The target is a phage repressor from Gammaproteobacteria.

Target sequence: MYRVEVLDVSASAGTGHIQGSDVIDVIHAIEYNSDQALTLFGGRTSSGVKVINVRGDSMASTIEAGDLIFVDVNVNEFDGDGIYVFGFDGKVYVKRLQMIPDQLLVISDNPKYREWNITKENEHRFYVYGKVLISQSQSFKRHG

Starting nanobody, numbered sequentially along the chain: EVQLVESGGGLVQAGGSLRLSCVASGITIENAPLAWYRQPPGNERDWVATIRKTNVKYADSVKGRFTVSRDNAKNTLYLQMNSLEPEDTATYYCWDMKRIIWGQGTLVTVSS

Here is the predicted structure of the unmutated complex.
């Protein structure tokens, strides 16, 4: 049995809860049988994979609002181009990161959002929580 | 269980000094990536300073006037504020960047 727990990004006790974050805590855990977990997550241990729902549309149409993302939380710094969960100024983002000389581009796959960057001038405000492995679209049909 | 609690705010005259404390419980702050932010009345939160291990970075508006330090024995982050100006009036918050934990804030009012 393989249990994927929620990525804990909620403000716990302070008055500074995080508005405008790209994630929302809807579920607490998902359990998989061993064969399915191997297919989805490779040989990663269950403690190294977290799940959370995406809020907002900044990564559409790659990742839609409400989708699940599964995050490798053993990645705590830039580890190649890809989609990441990271913090900046107390907000949690889900964005594509791309390294170019002397800066890290922060890219929303939805073109109505402007890209920005992480540089030596602002990197002290930036923290990587993990790299997105897979996303899962959610569509519900009621049968009754 | 995990908490950050700020204290040391108050009313101070322009040119004066205050020392803010942020006491952590449920976690050890040694080597933690911590930051100070402030929220002026009616405005968004502004970054003040970040400490990563021993490396400290400051916002341009506070460089030379504010100093961050950490006391691992007391599990406490400090913000020493000197040469205070009315523009420094704000509620000051400490923040644990890795765990996304904010303190509840301490109000600093600088009168002219």

All structures and binding effects described here are model predictions, not experimental measurements.

Problem: The binder's K57, in CDR2, rests against target H124. What does K57A do?

Solution: Predicted binding is improved, and K57A enters the parent sequence, on which further substitutions are made. Alanine still touches H124, so lysine's length and charge seem unnecessary.

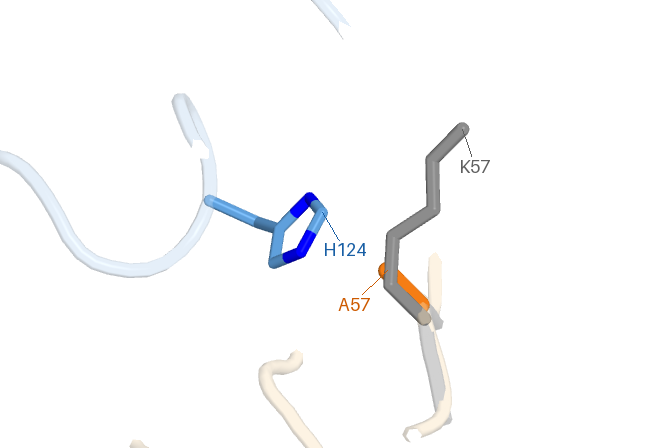
K57A beside target H124, with the old side chain gray, the new one orange and target residues blue. Here and below, any dashes link polar atoms that lie close in one sampled model; a bond that most other predictions lack is treated as absent in the text.

Problem: In CDR3, I100 lies against target V9, V92 and Y129. How does I100W fare?

Solution: It ranks far worse. The binder shifts, and tryptophan meets target A11, D89 and G90 instead. Its rigid rings may not fit the original site.

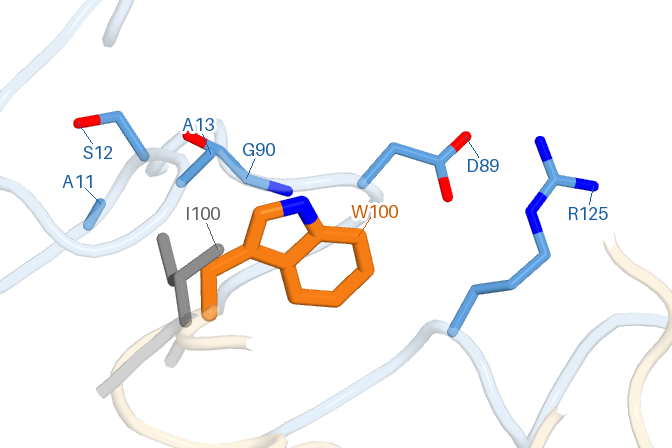
I100W near target A11, D89 and G90, with the old binder laid onto the new pose.

Problem: R52 in CDR2 hydrogen-bonds to the backbone of target E123 and F126, I100 touches target V9, V92 and Y129, and I101 grazes target S12. What follows from R52K/I100T/I101L?

Solution: Predicted binding is essentially unchanged, so the parent sequence stays. Lysine keeps both bonds, while threonine trades V92 for a backbone bond with S12, perhaps an even exchange.

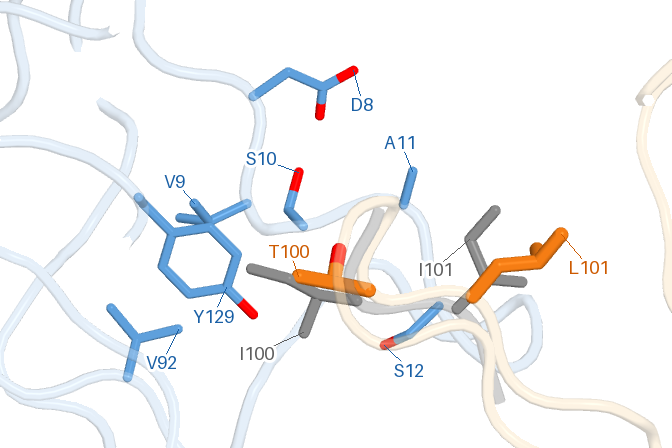
I100T/I101L near target V9, S12, V92 and Y129.

Problem: M97 in CDR3 contacts target R125 and Y127, and its backbone hydrogen-bonds to target Y129. What about M97T?

Solution: Predicted binding is reduced. Threonine keeps Y127 and Y129 but loses R125, and binder R52 releases target E123. A short, branched side chain probably fills this space less well.

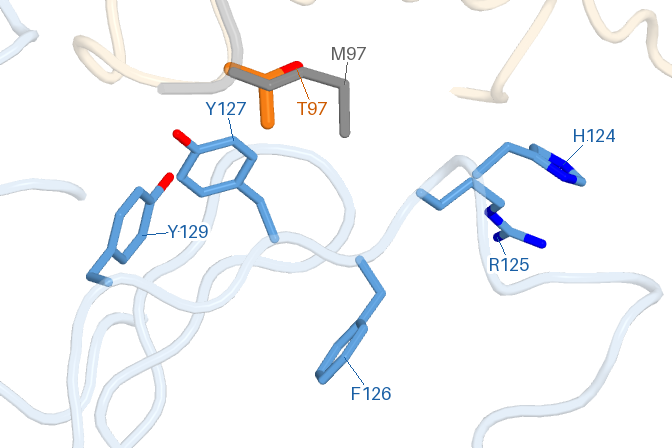
M97T with target R125, Y127 and Y129.

Problem: P33 in CDR1 and K98 in CDR3 both touch target Y127, while I100 meets target V9, V92 and Y129. How does P33D/K98P/I100R rank?

Solution: It ranks better and becomes the parent sequence. Both Y127 contacts persist, and arginine keeps V9 and Y129 while hydrogen-bonding to the backbone of target D8. Proline may also stiffen the loop, but this step cannot apportion credit.

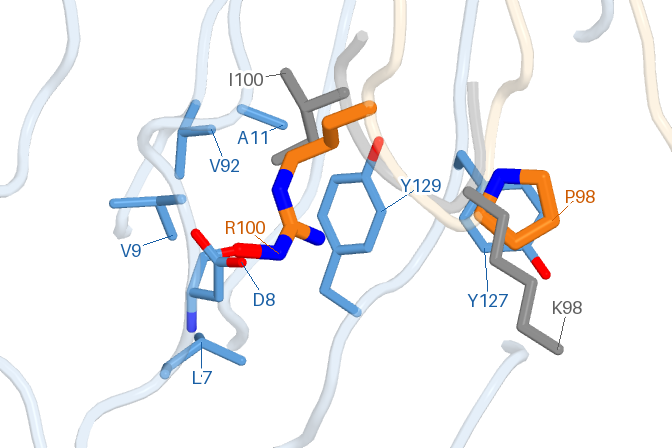
K98P/I100R near target D8, V9, Y127 and Y129.

Problem: A32 in CDR1 makes no lasting contact with the target. Does A32D matter?

Solution: It is predicted to be advantageous and is carried forward. Aspartate makes no lasting contact either, so the effect is presumably indirect. Binder M97 regains target R125, lost in the previous step, and R100 adds a backbone bond with target S12.

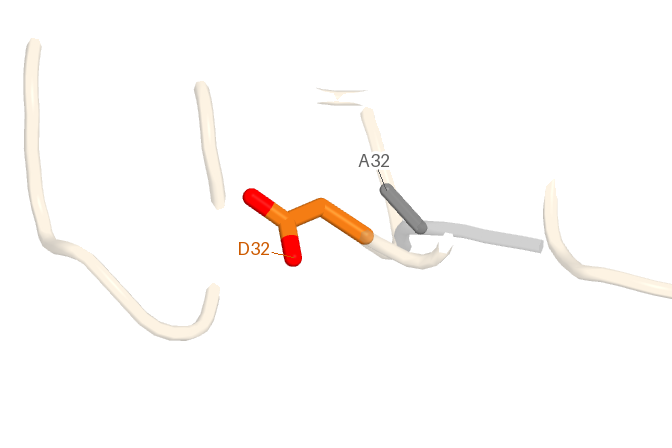
A32D, with no target residue close enough to draw.

Problem: Binder D33 and P98 lean on target Y127, and I101 on target S12. What happens with D33I/P98G/I101P?

Solution: The design is far less likely to bind, by the model, and sits differently. I33 touches target Y127 and Y129, but G98 leaves Y127 and P101 leaves S12. Relocating proline may reshape CDR3.

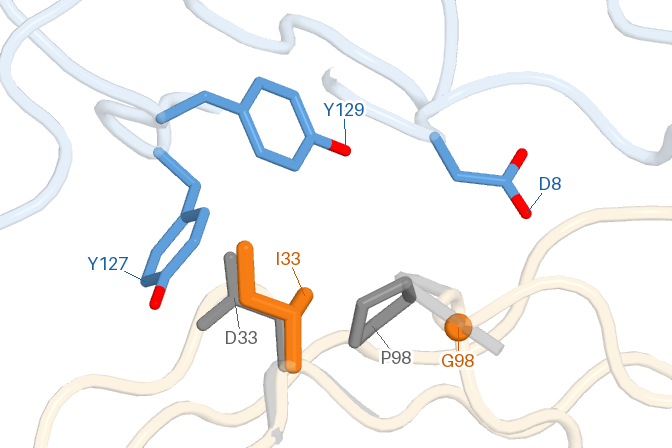
D33I/P98G near target D8, Y127 and Y129, with the old binder laid onto the new pose.

Problem: Binder M97 spans target R125 and Y127. What does the similarly hydrophobic M97I do?

Solution: Predicted binding is greatly reduced. Isoleucine misses R125, and binder R100 loses its bond with target S12. As with threonine, branching near the backbone seems a poor replacement for methionine's flexible reach.

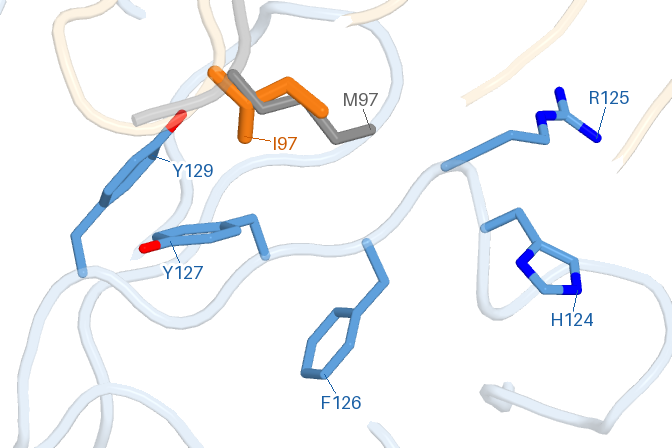
M97I with target R125, Y127 and Y129.

Problem: Binder A57 touches target H124, while M97 and P98 share target Y127. Where does A57F/M97I/P98Q land?

Solution: It ranks far worse. Those contacts survive, but I97 loses target R125 and Y129, and binder D33 and T50 lose their partners. M97I, damaging alone in the model, could be explanation enough.

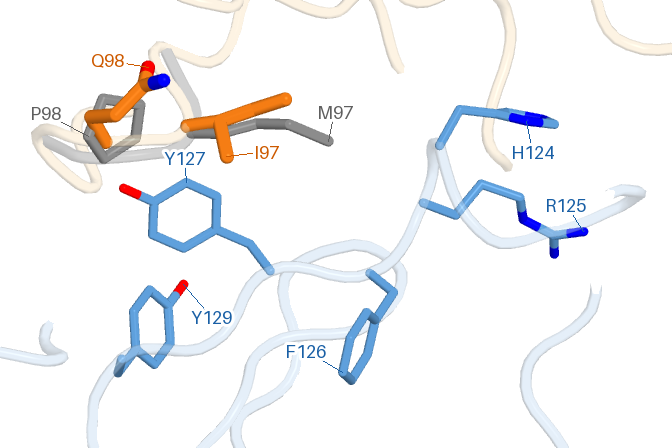
M97I/P98Q near target R125, Y127 and Y129.

Problem: T50 in CDR2 hydrogen-bonds to the backbone of target H124, D33 touches target Y127, and W95 in CDR3 covers target G90. What comes of D33E/T50K/W95Y?

Solution: The combination is predicted to be highly damaging. K50 bonds to H124, but the binder shifts and its R52 loses both bonds to the target backbone. Lysine may be too long here, though its effect is not isolated.

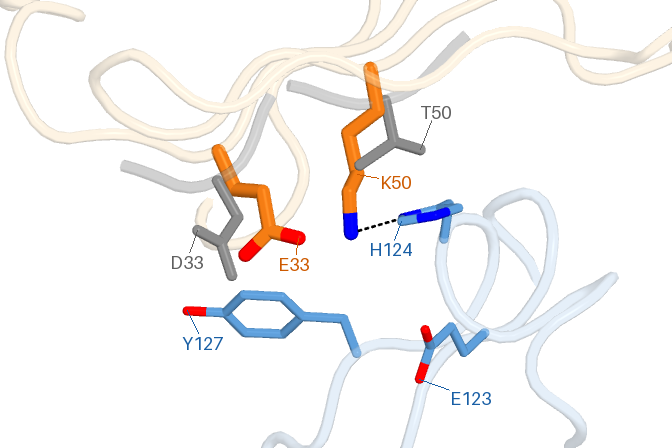
D33E/T50K near target E123, H124 and Y127.

Problem: With binder D33 against target Y127, what does D33E do alone?

Solution: It ranks worse. Glutamate still touches Y127, but binder R100 loses target V9 and S12 as CDR3 contacts rearrange. Since charge is conserved, the extra length is the likely cause.

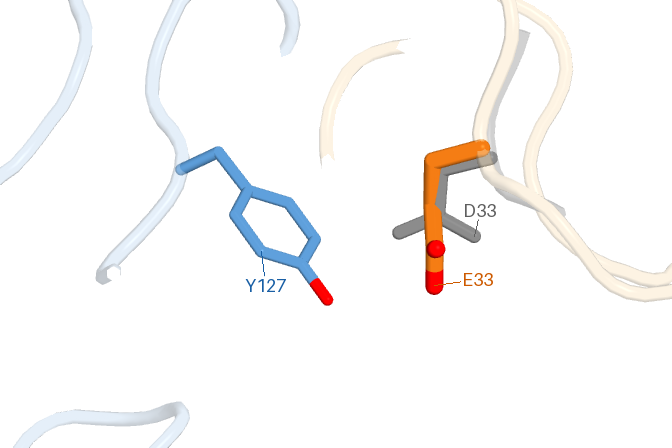
D33E beside target Y127.

Problem: Binder R100 engages target D8, V9, S12 and Y129. How does R100S compare?

Solution: It is predicted to be tolerated, ranking about level, and is not adopted. Serine keeps only V9, while binder W95 and W102 pick up target D89 and G90, possibly compensating.

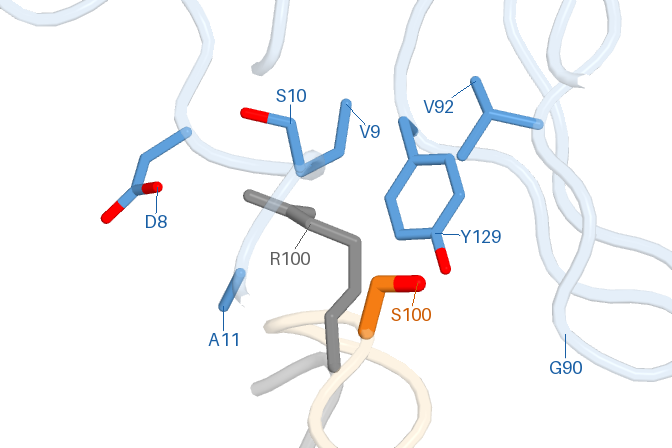
R100S near target D8, V9 and Y129.

Problem: Binder T50 bonds to target H124, R100 bonds to target D8 and S12, and I101 also touches S12. What about T50D/R100H/I101L?

Solution: Predicted binding is sharply reduced, although histidine forms hydrogen bonds with target G90 and Y129. D50 only brushes H124, and binder A57 loses it. Aspartate lacks threonine's hydroxyl, which may loosen this patch.

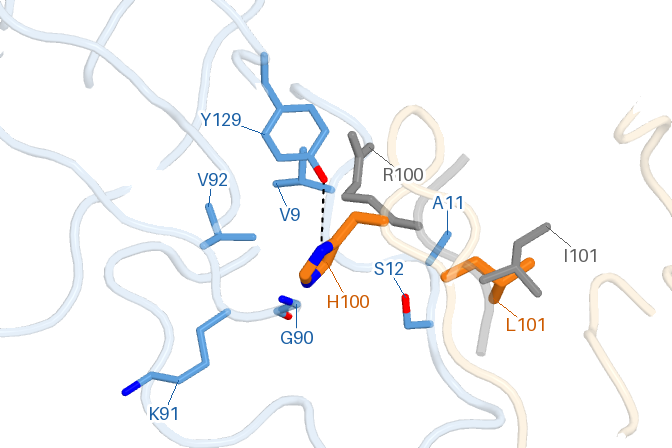
R100H/I101L near target V9, A11, G90 and Y129.

Problem: T54 in CDR2 has no stable partner on the target. Does T54D make a difference?

Solution: Predicted binding is about unchanged, and the parent sequence keeps threonine. Aspartate finds no partner either, which probably explains the indifference.

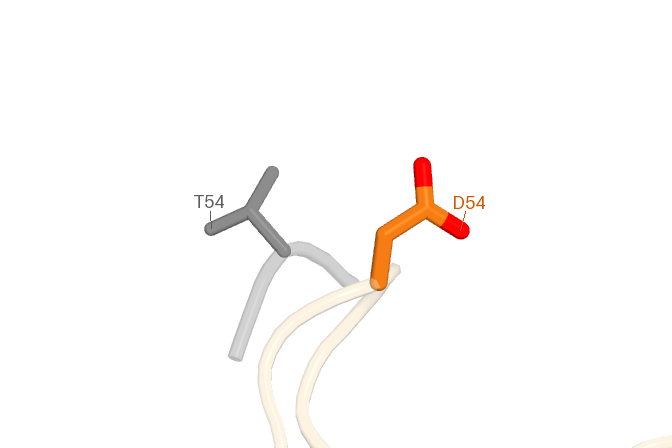
T54D, with no target residue near enough to show.

Problem: Binder T50 contacts target H124, M97 target R125 and Y127, and I101 target S12. How does T50Y/M97W/I101Y fare?

Solution: It ranks far worse, and the model cannot place the binder reliably. Three large aromatics may crowd the interface, but there are no dependable contacts to check.

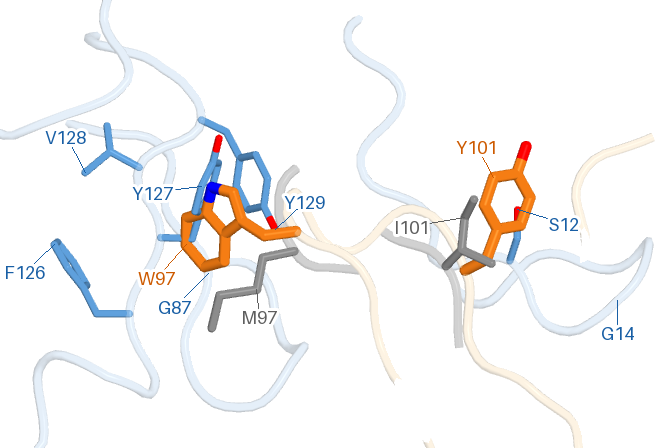
M97W/I101Y near target S12, Y127 and Y129, with the variant laid onto the earlier design's pose.

Problem: Binder D33 and P98 meet target Y127, and I101 meets target S12. What does D33S/P98L/I101V do?

Solution: By the model, this design is less likely to bind. All three positions keep their partners, so the contacts do not explain the result.

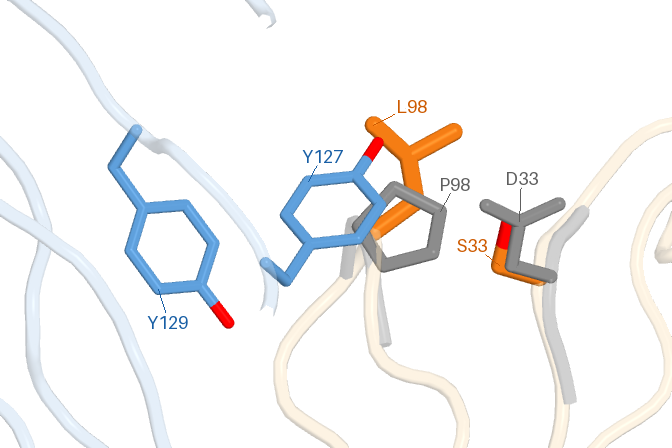
D33S/P98L beside target Y127 and Y129.

Problem: Binder R52 bonds to target E123 and F126, A57 touches target H124, and R100 bonds to target D8. What follows from R52F/A57G/R100E?

Solution: These substitutions are predicted to be severely damaging, and no trustworthy arrangement of the complex emerges. Phenylalanine cannot donate arginine's hydrogen bonds, and glutamate may repel D8; either could contribute.

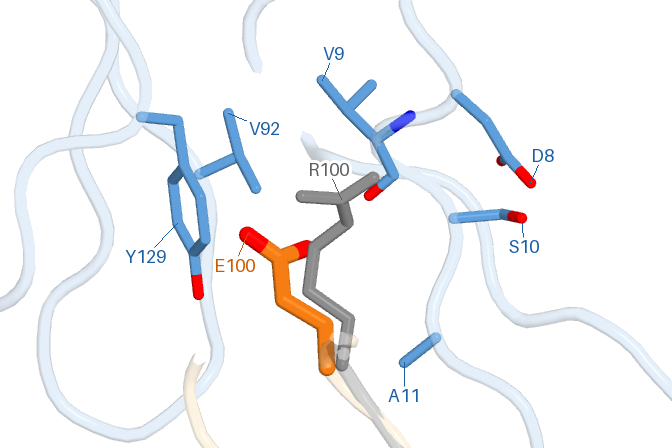
R100E near target D8, V9 and Y129, with the variant laid onto the earlier design's pose.

The best design is A32D/P33D/K57A/K98P/I100R, which ranks far better than the starting nanobody.

Its sequence: EVQLVESGGGLVQAGGSLRLSCVASGITIENDDLAWYRQPPGNERDWVATIRKTNVAYADSVKGRFTVSRDNAKNTLYLQMNSLEPEDTATYYCWDMPRRIWGQGTLVTVSS

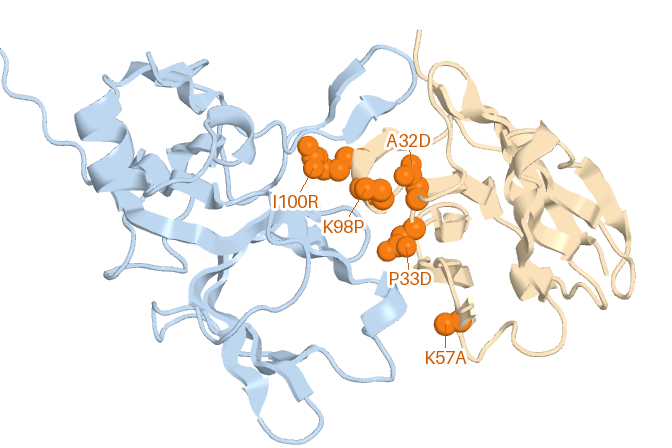
The final complex, with the target pale blue, the binder pale orange and the side chains that differ from the start as orange spheres.

What, then, does this target want? The predictions favor a binder that holds target residues E123 to Y129. Around target H124, that means framework W47, a small hydroxyl-bearing T50 and a compact A57, with a long hydrogen-bond donor at binder position 52 reaching the target backbone. Around target Y127, it means flexible methionine at 97, aspartate rather than glutamate at 33, and P98, whose benefit is never isolated. Binder Y37 and W95 cover target D89 and G90, and D32 appears to help without direct contact.

Binder position 100 accepts arginine or a small polar residue, but not tryptophan. The predictions also argue against threonine or isoleucine at 97, and against combinations that put charge or bulk at 50, remove the donor at 52 or relocate the CDR3 proline.